# Editing a minibinder against phosphocarrier protein HPr

Target, bacterial phosphocarrier protein HPr: MPQQRVVRSIIVADPQGLHLRQAAECARVAAQFQCQISLKYGDRQAEDCRSPFDILQLGAGYGAEIIIEAVGPDAEQAVREIADILTSSYPA

Starting binder: GQEELSEEEFAEKKRRYLRVARQAMAEVYERGDPEKRKEIDELYEELKKAKNDEELERVKRKMDELLKEI

Predicted starting complex, target first:
């Protein structure tokens, strides 16, 4: 019932930047939460973290600062999990 | 705004969508799943044919469904 708004900044660690594997994982994980999650990179924003296409469209390269914002009852956990995906230097 | 994007704005958005789609296609191709290759190729062709913002967004949504399955 209470809404949480959580904002966190992360730095893209993969030398190839944000890629489809990370974007798809973010989308799948975001679908498990009951909050709205958005990503911001400079003047660009992915309004819906459930869209791999929107995430790729950010064009975030290595070292990019991404701001994660989640609003909803499970926002803190959602931000933590999305941040973990985005800061991986690629798990393979 | 309230109307469709200007012609220049639409063309720029469409070029951006096509570029992002090609990036996604390259990664789908690397996975070697011929069914997914065929699906994303067809969506790319639909994207090329889109003539307004509504059509661009409709194809994007279909592509998002595909990309979540990889």
């Amino acid at each position: 019932m209470p809404q949480q708004r959580v904002v966190r900044s992360i730095i893209v660690a993969d030398p190839q930047g944000l890629h489809l594997r990370q974007a798809a994982e973010c989308a799948r994980v975001a679908a498990q939460f009951q909050c709205q999650i958005s990503l911001k990179y400079g003047d660009r924003q992915a309004e819906d973290c459930r869209s791999p296409f929107d995430i790729l469209q950010l064009g975030a390269g290595y070292g990019a600062e991404i701001i994660i914002e989640a609003v909803g009852p499970d926002a803190e956990q959602a931000v933590r999990e999305i941040a973990d995906i985005l800061t991986s230097s690629y798990p393979a | 705004g309230q109307e469709e994007l200007s012609e220049e704005e639409f063309a720029e958005k469409k070029r951006r969508y096509l570029r992002v789609a090609r990036q996604a296609m390259a990664e789908v191709y690397e996975r070697g799943d011929p069914e997914k290759r065929k699906e994303i190729d067809e969506l790319y062709e639909e994207l090329k044919k889109a003539k307004n913002d509504e059509e661009l967004e409709r194809v994007k949504r279909k592509m998002d469904e595909l990309l979540k399955e990889i």

All structures and changes in binding below were computed, not measured.

Round 1. The binder edits were Y17→F and A24→R, both in helix 1. Y17 had rested against target F53, while A24 only grazed target L20 and L56. The predicted effect on binding was strongly unfavorable. The complex could not be modelled reliably. Arginine may have been too bulky and charged beside the two leucines, but the edits were not tested separately.

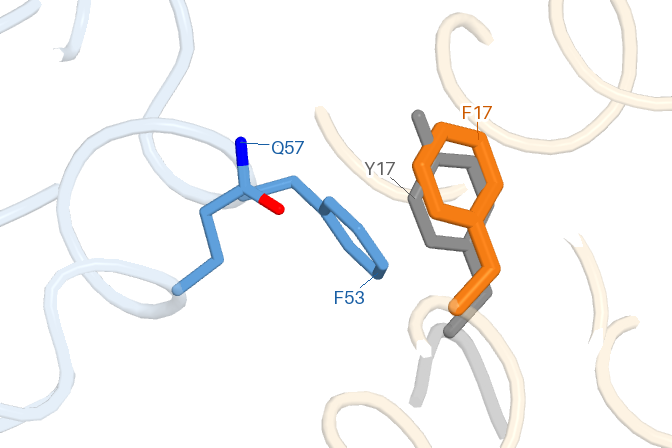
Binder Y17→F, with the old side chain in gray, the new one in orange, and target F53 and Q57 in blue. Each close-up shows one of several predicted models, with close polar atoms joined by dashes; the discussion ignores those that don't recur across predictions.

Round 2. Y29→K replaced a helix 1 residue that had no consistent contact with HPr. Versus the running best, still the starting binder, it was predicted to bind about equally well. The lysine did not engage the target either, which probably explains the tolerance, although binder K68 lost its packing against target A27.

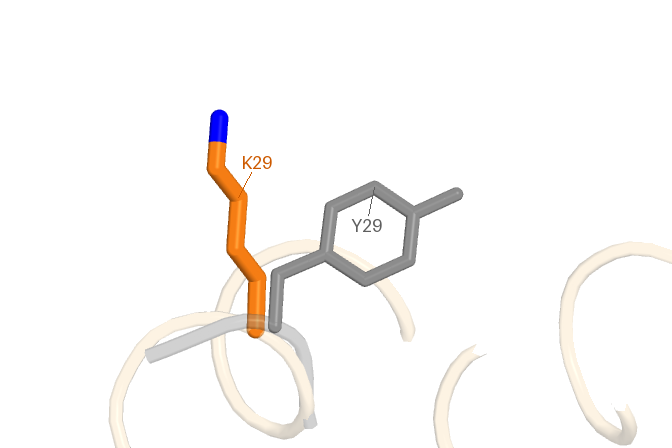
Binder Y29→K, with no target residue near enough to draw.

Round 3. E27→M came with K60→T. Binder E27 had touched target H19 and L20 and hydrogen-bonded to the L20 backbone; K60, in helix 3, had touched target F53 and formed a salt bridge with D54. The computed change in binding was a large decrease. M27 kept only the L20 packing and T60 only the F53 packing. The binder shifted, its V20 leaving target Q57 and its L67 leaving target P52. This rearrangement may have cost more than either lost bond.

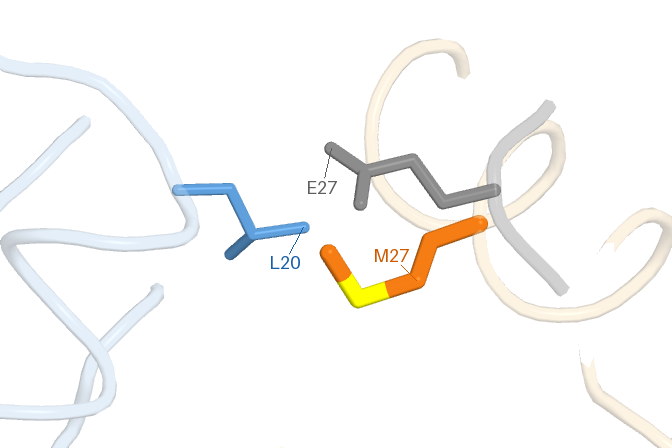
Binder E27→M beside target L20, with the old binder overlaid on the new pose.

Round 4. R16→E was paired with E27→Y. Binder R16 had packed against and hydrogen-bonded to target Q57, while E27 had met target H19 and L20. In the prediction, this mutant looked like a step backward. E16 still touched Q57 and Y27 lay against target L20 and R21, but both hydrogen bonds disappeared, and binder K68 lost hold of target A27 and R28. Any of these losses could have contributed.

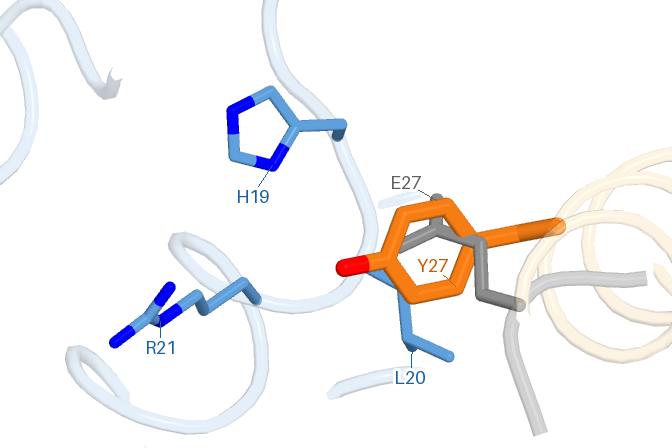
Binder E27→Y with target H19, L20 and R21.

Round 5. Q23→I changed a helix 1 residue that just brushed target L56. It left predicted binding neither appreciably tighter nor looser than the running best. I23 found no stable contact, though binder D64 gained packing against target F53. The position was probably too peripheral for a hydrophobic side chain to help.

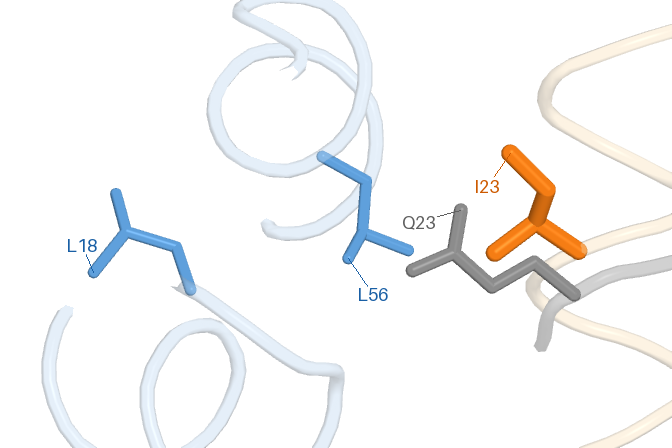
Binder Q23→I with target L18 and L56.

Round 6. The edits were E27→R and D64→P. Binder E27 had engaged target H19 and L20. D64, in helix 3, had sat against target S51 and P52, hydrogen-bonding to S51 and the F53 backbone. Next to the running best, the variant was predicted to bind far worse. No dependable binding arrangement emerged. Proline cannot reproduce aspartate's hydrogen bonds and tends to disrupt helices, while the new arginine might have repelled target R21.

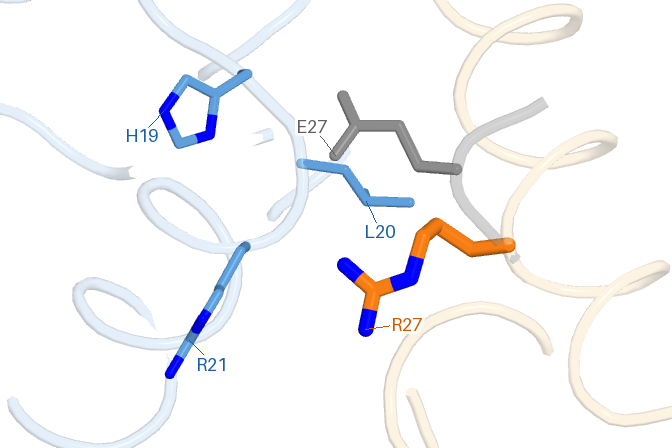
Binder E27→R with target H19, L20 and R21.

Round 7. K68→L altered the end of helix 3, where lysine had touched target A27 and P52 and made a backbone hydrogen bond with target R28. The predicted effect was favorable for binding, and this variant became the running best. Leucine kept the same contacts, so these alone did not explain the gain. A nonpolar side chain plausibly suited the alanine and proline surface better than a charged one.

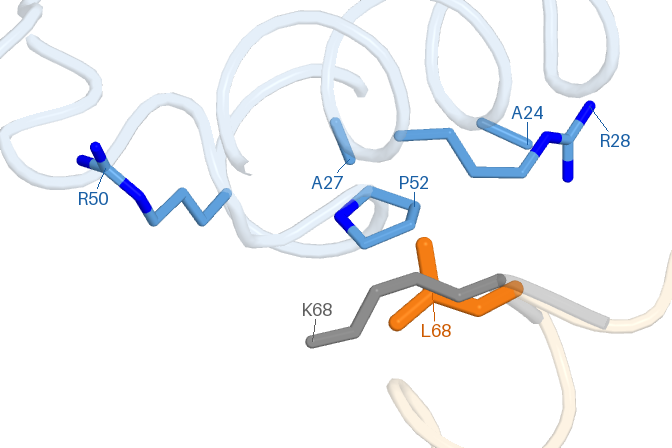
Binder K68→L among target A24, A27, R28, R50 and P52.

Round 8. L68→D replaced the new leucine, which lay against target A27 and P52. Versus the running best, modelled binding was far worse. Aspartate lost that packing and the backbone hydrogen bond, only skimming target R28. A short, charged side chain seemed ill suited to this nonpolar patch, even with an arginine nearby.

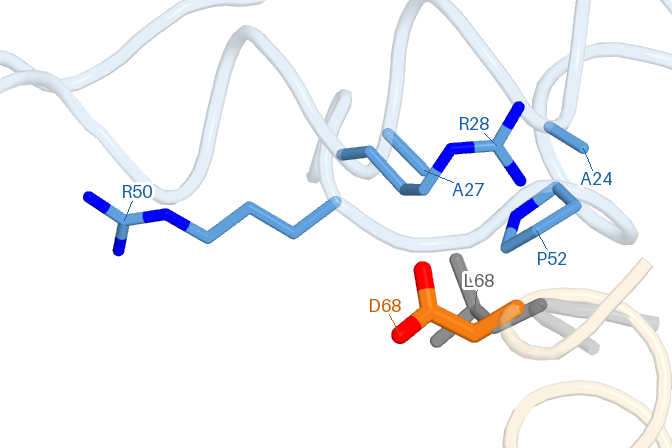
Binder L68→D among target A24, A27, R28, R50 and P52.

Round 9. D64→T and L68→W were made together. Binder D64 had hydrogen-bonded to target S51 and the F53 backbone, and L68 had covered target A27 and P52. Computed binding showed a large decrease. T64 kept the S51 bond but not the F53 bond. W68 left P52, touching target A27 and R28 and bonding to the R50 backbone, while binder E27 lost its bond to target L20. The missing carboxylate, the bulky ring or both may have been responsible.

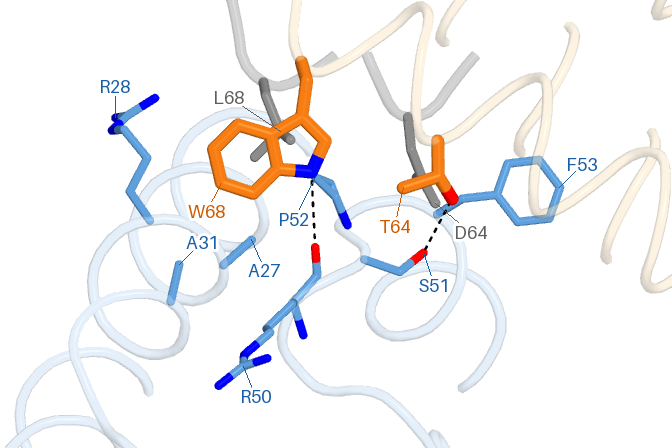
Binder L68→W and D64→T with target A27, R28, R50, S51, P52 and F53.

Round 10. L68→A shortened the binder side chain that covered target A27 and P52. As modelled, this mutant looked like a setback. Alanine retained the backbone hydrogen bond with target R28 but reached neither packing partner. Being nonpolar was apparently not enough without the length to reach the patch.

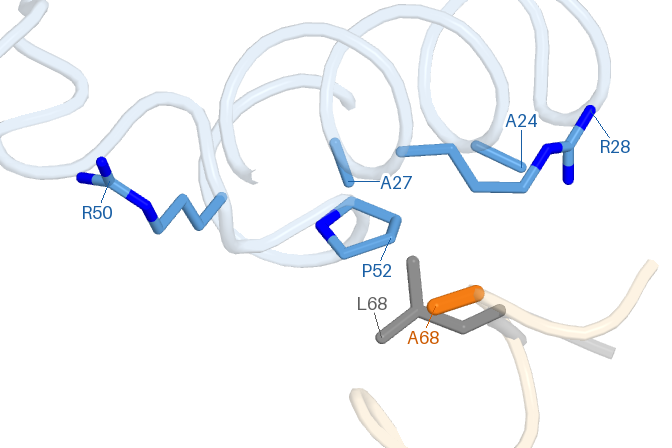
Binder L68→A among target A24, A27, R28, R50 and P52.

Round 11. D64→Y replaced the binder aspartate that bonded to target S51 and the F53 backbone. The edit was predicted to make a much looser binder than the running best. The binder could not be placed on HPr with confidence. A small carboxylate suits the exposed backbone NH groups at the start of a helix, where target F53 sits, and tyrosine was probably too large to take its place.

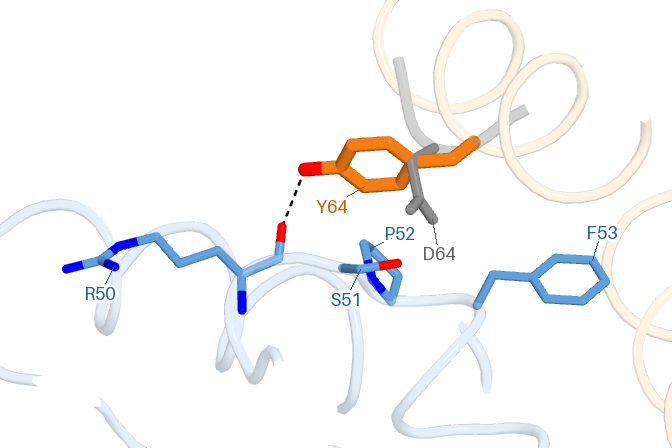
Binder D64→Y with target R50, S51, P52 and F53.

Round 12. Y17→I accompanied K60→M. In the running best, Y17 touched target F53 and Q57, while K60 touched F53 and paired with target D54. Next to that design, the variant was expected to bind far worse. Both new residues kept their packing partners. The K60 salt bridge vanished, but binder R61 formed one with D54 and hydrogen-bonded to target S51. The contacts did not account for so large a drop.

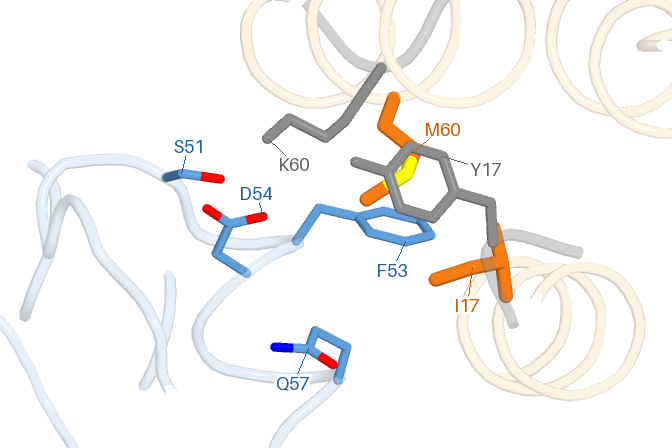
Binder K60→M and Y17→I with target S51, F53, D54 and Q57.

Round 13. Y17→D and V20→T changed neighboring turns of helix 1. Y17 had contacted target F53 and Q57, and V20 had contacted both plus L56. The predicted effect was favorable, and both edits joined L68 in the running best. D17 still touched F53, T20 kept all three partners, and each hydrogen-bonded to Q57, while binder R16 lost its own bond there. Binder R61 replaced K60 in the salt bridge with target D54, and binder L67 reached F53. Two short polar partners may have suited the Q57 amide, though neither edit could be credited alone.

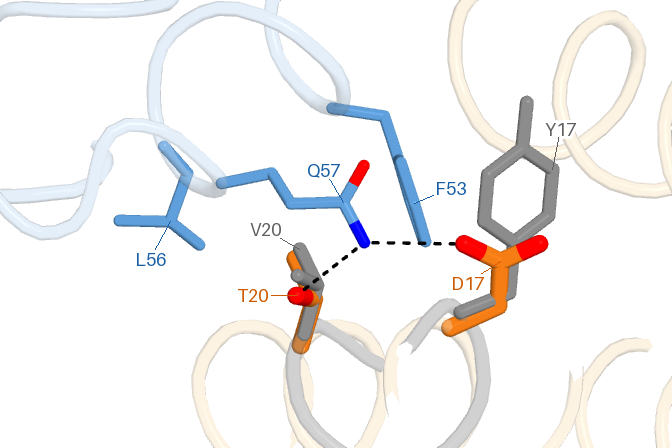
Binder V20→T and Y17→D with target F53, L56 and Q57.

Round 14. L67→Y enlarged a helix 3 residue nestled against target L20, P52 and F53. Versus the running best, predicted binding was about the same. Tyrosine kept all three partners, and binder A24 gained contact with target L20. The site seemed to accept either aliphatic or aromatic packing.

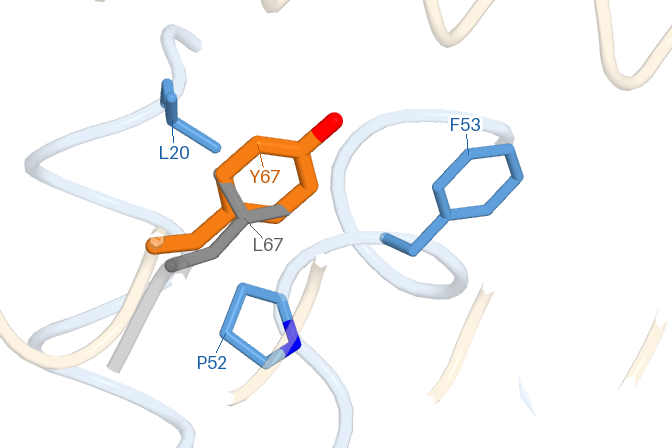
Binder L67→Y with target L20, P52 and F53.

Round 15. R31→M removed a positive charge in helix 1 that lay close to target R21. The computed change in binding was essentially none. Methionine made no lasting contact with HPr. Any repulsion between the arginines had probably been weak, perhaps screened by water.

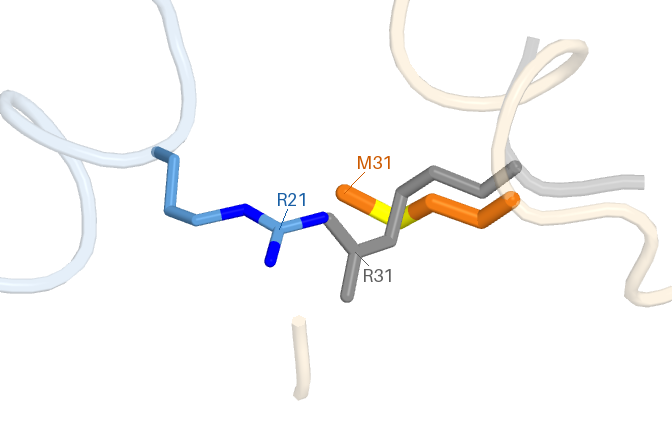
Binder R31→M near target R21.

Round 16. E27→T shortened the binder residue that touched target H19 and L20 and bonded to the L20 backbone. In the prediction, the mutant looked like a wash. Threonine kept only the L20 packing. The H19 contact and the hydrogen bond thus appeared dispensable here, a caution against blaming their loss for the earlier paired results.

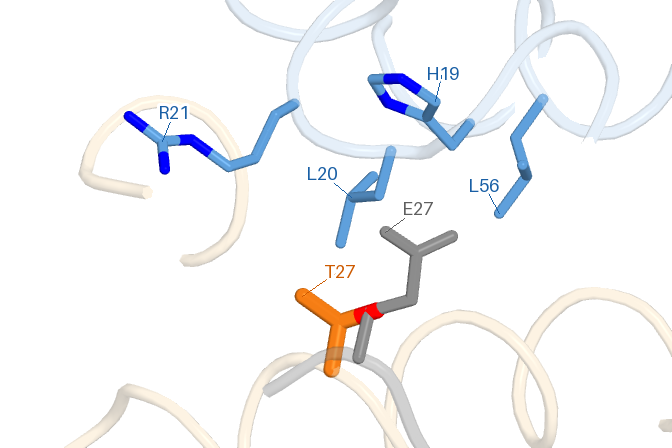
Binder E27→T with target H19, L20, R21 and L56.

Round 17. Q23→E added a charge at a binder position that now rested against target L56. Relative to the running best, modelled binding was neither notably tighter nor looser. Glutamate made only glancing contact with L56, again suggesting that this position contributed little.

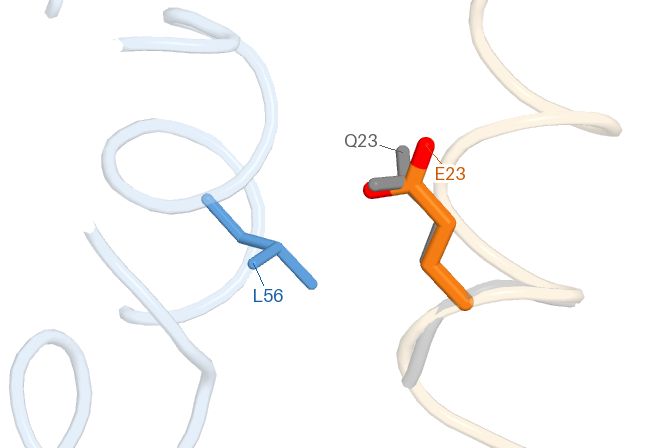
Binder Q23→E near target L56.

Round 18. K36→R was combined with L67→Y. K36, in helix 2, had no regular target partner, whereas L67 touched target L20, P52 and F53. Next to the running best, the variant was predicted to bind about equally well. R36 stayed unengaged and Y67 kept the leucine's partners. Binder A24 again met target L20, and binder I70 lost a backbone hydrogen bond with target R28. Judging from round 14, the arginine added little.

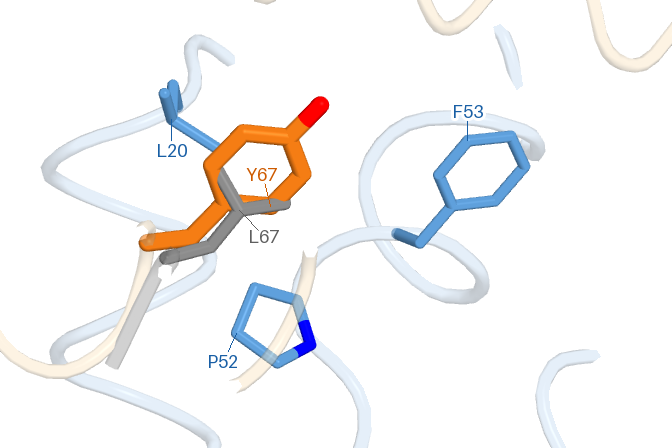
Binder L67→Y against target L20, P52 and F53.

Round 19. T20→M came with I70→Q. Binder T20 had touched target F53, L56 and Q57 and hydrogen-bonded to Q57; the terminal I70 had made a backbone hydrogen bond with target R28. The pair was predicted to give a much looser binder. Q70 kept its bond, while M20 kept the packing but lost the Q57 bond. Binder D17 also left target F53, and binder E27 lost its contact with target H19 and its bond to L20. Methionine may have crowded helix 1 away from HPr, though it was not tested alone.

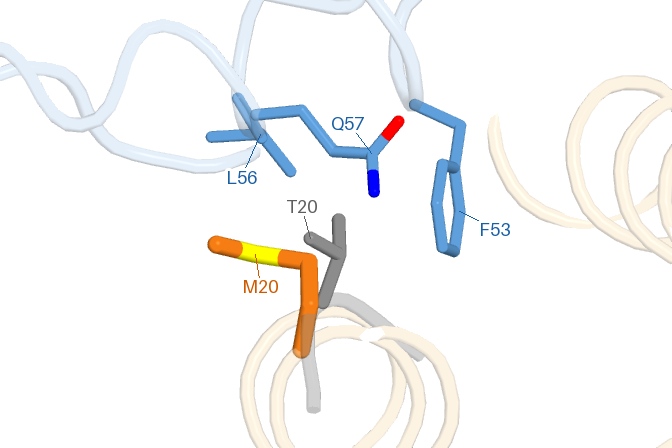
Binder T20→M with target F53, L56 and Q57.

The best design overall came from round 13. It carried Y17→D, V20→T and K68→L, had a confidently modelled interface, and was predicted to bind better than the start.

Final binder: GQEELSEEEFAEKKRRDLRTARQAMAEVYERGDPEKRKEIDELYEELKKAKNDEELERVKRKMDELLLEI

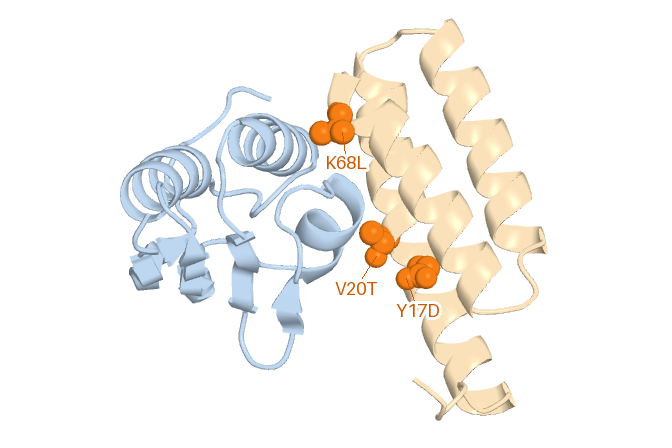
The final complex, with HPr in pale blue, the binder in pale orange, and side chains that differ from the start as orange spheres.

The predictions favored a binder that surrounded target F53 and its nonpolar neighbors using helices 1 and 3, with short polar side chains supplying hydrogen bonds. On helix 3, they favored aspartate at 64 for target S51 and the F53 backbone, and leucine at 68 for target A27 and P52. Binder K60, M63 and L67 also covered F53, with tyrosine tolerated at 67, and a basic residue paired with target D54. On helix 1, they favored D17 and T20 together, both bonding to target Q57. Binder positions 23, 27, 29 and 31 tolerated the single edits tried.

The predictions argued against tyrosine at binder position 64 and against charged or very small side chains at 68. With less certainty, because these came in pairs, they also discouraged proline or threonine at 64, replacing K60, and adding bulk at 20, 24 or 68.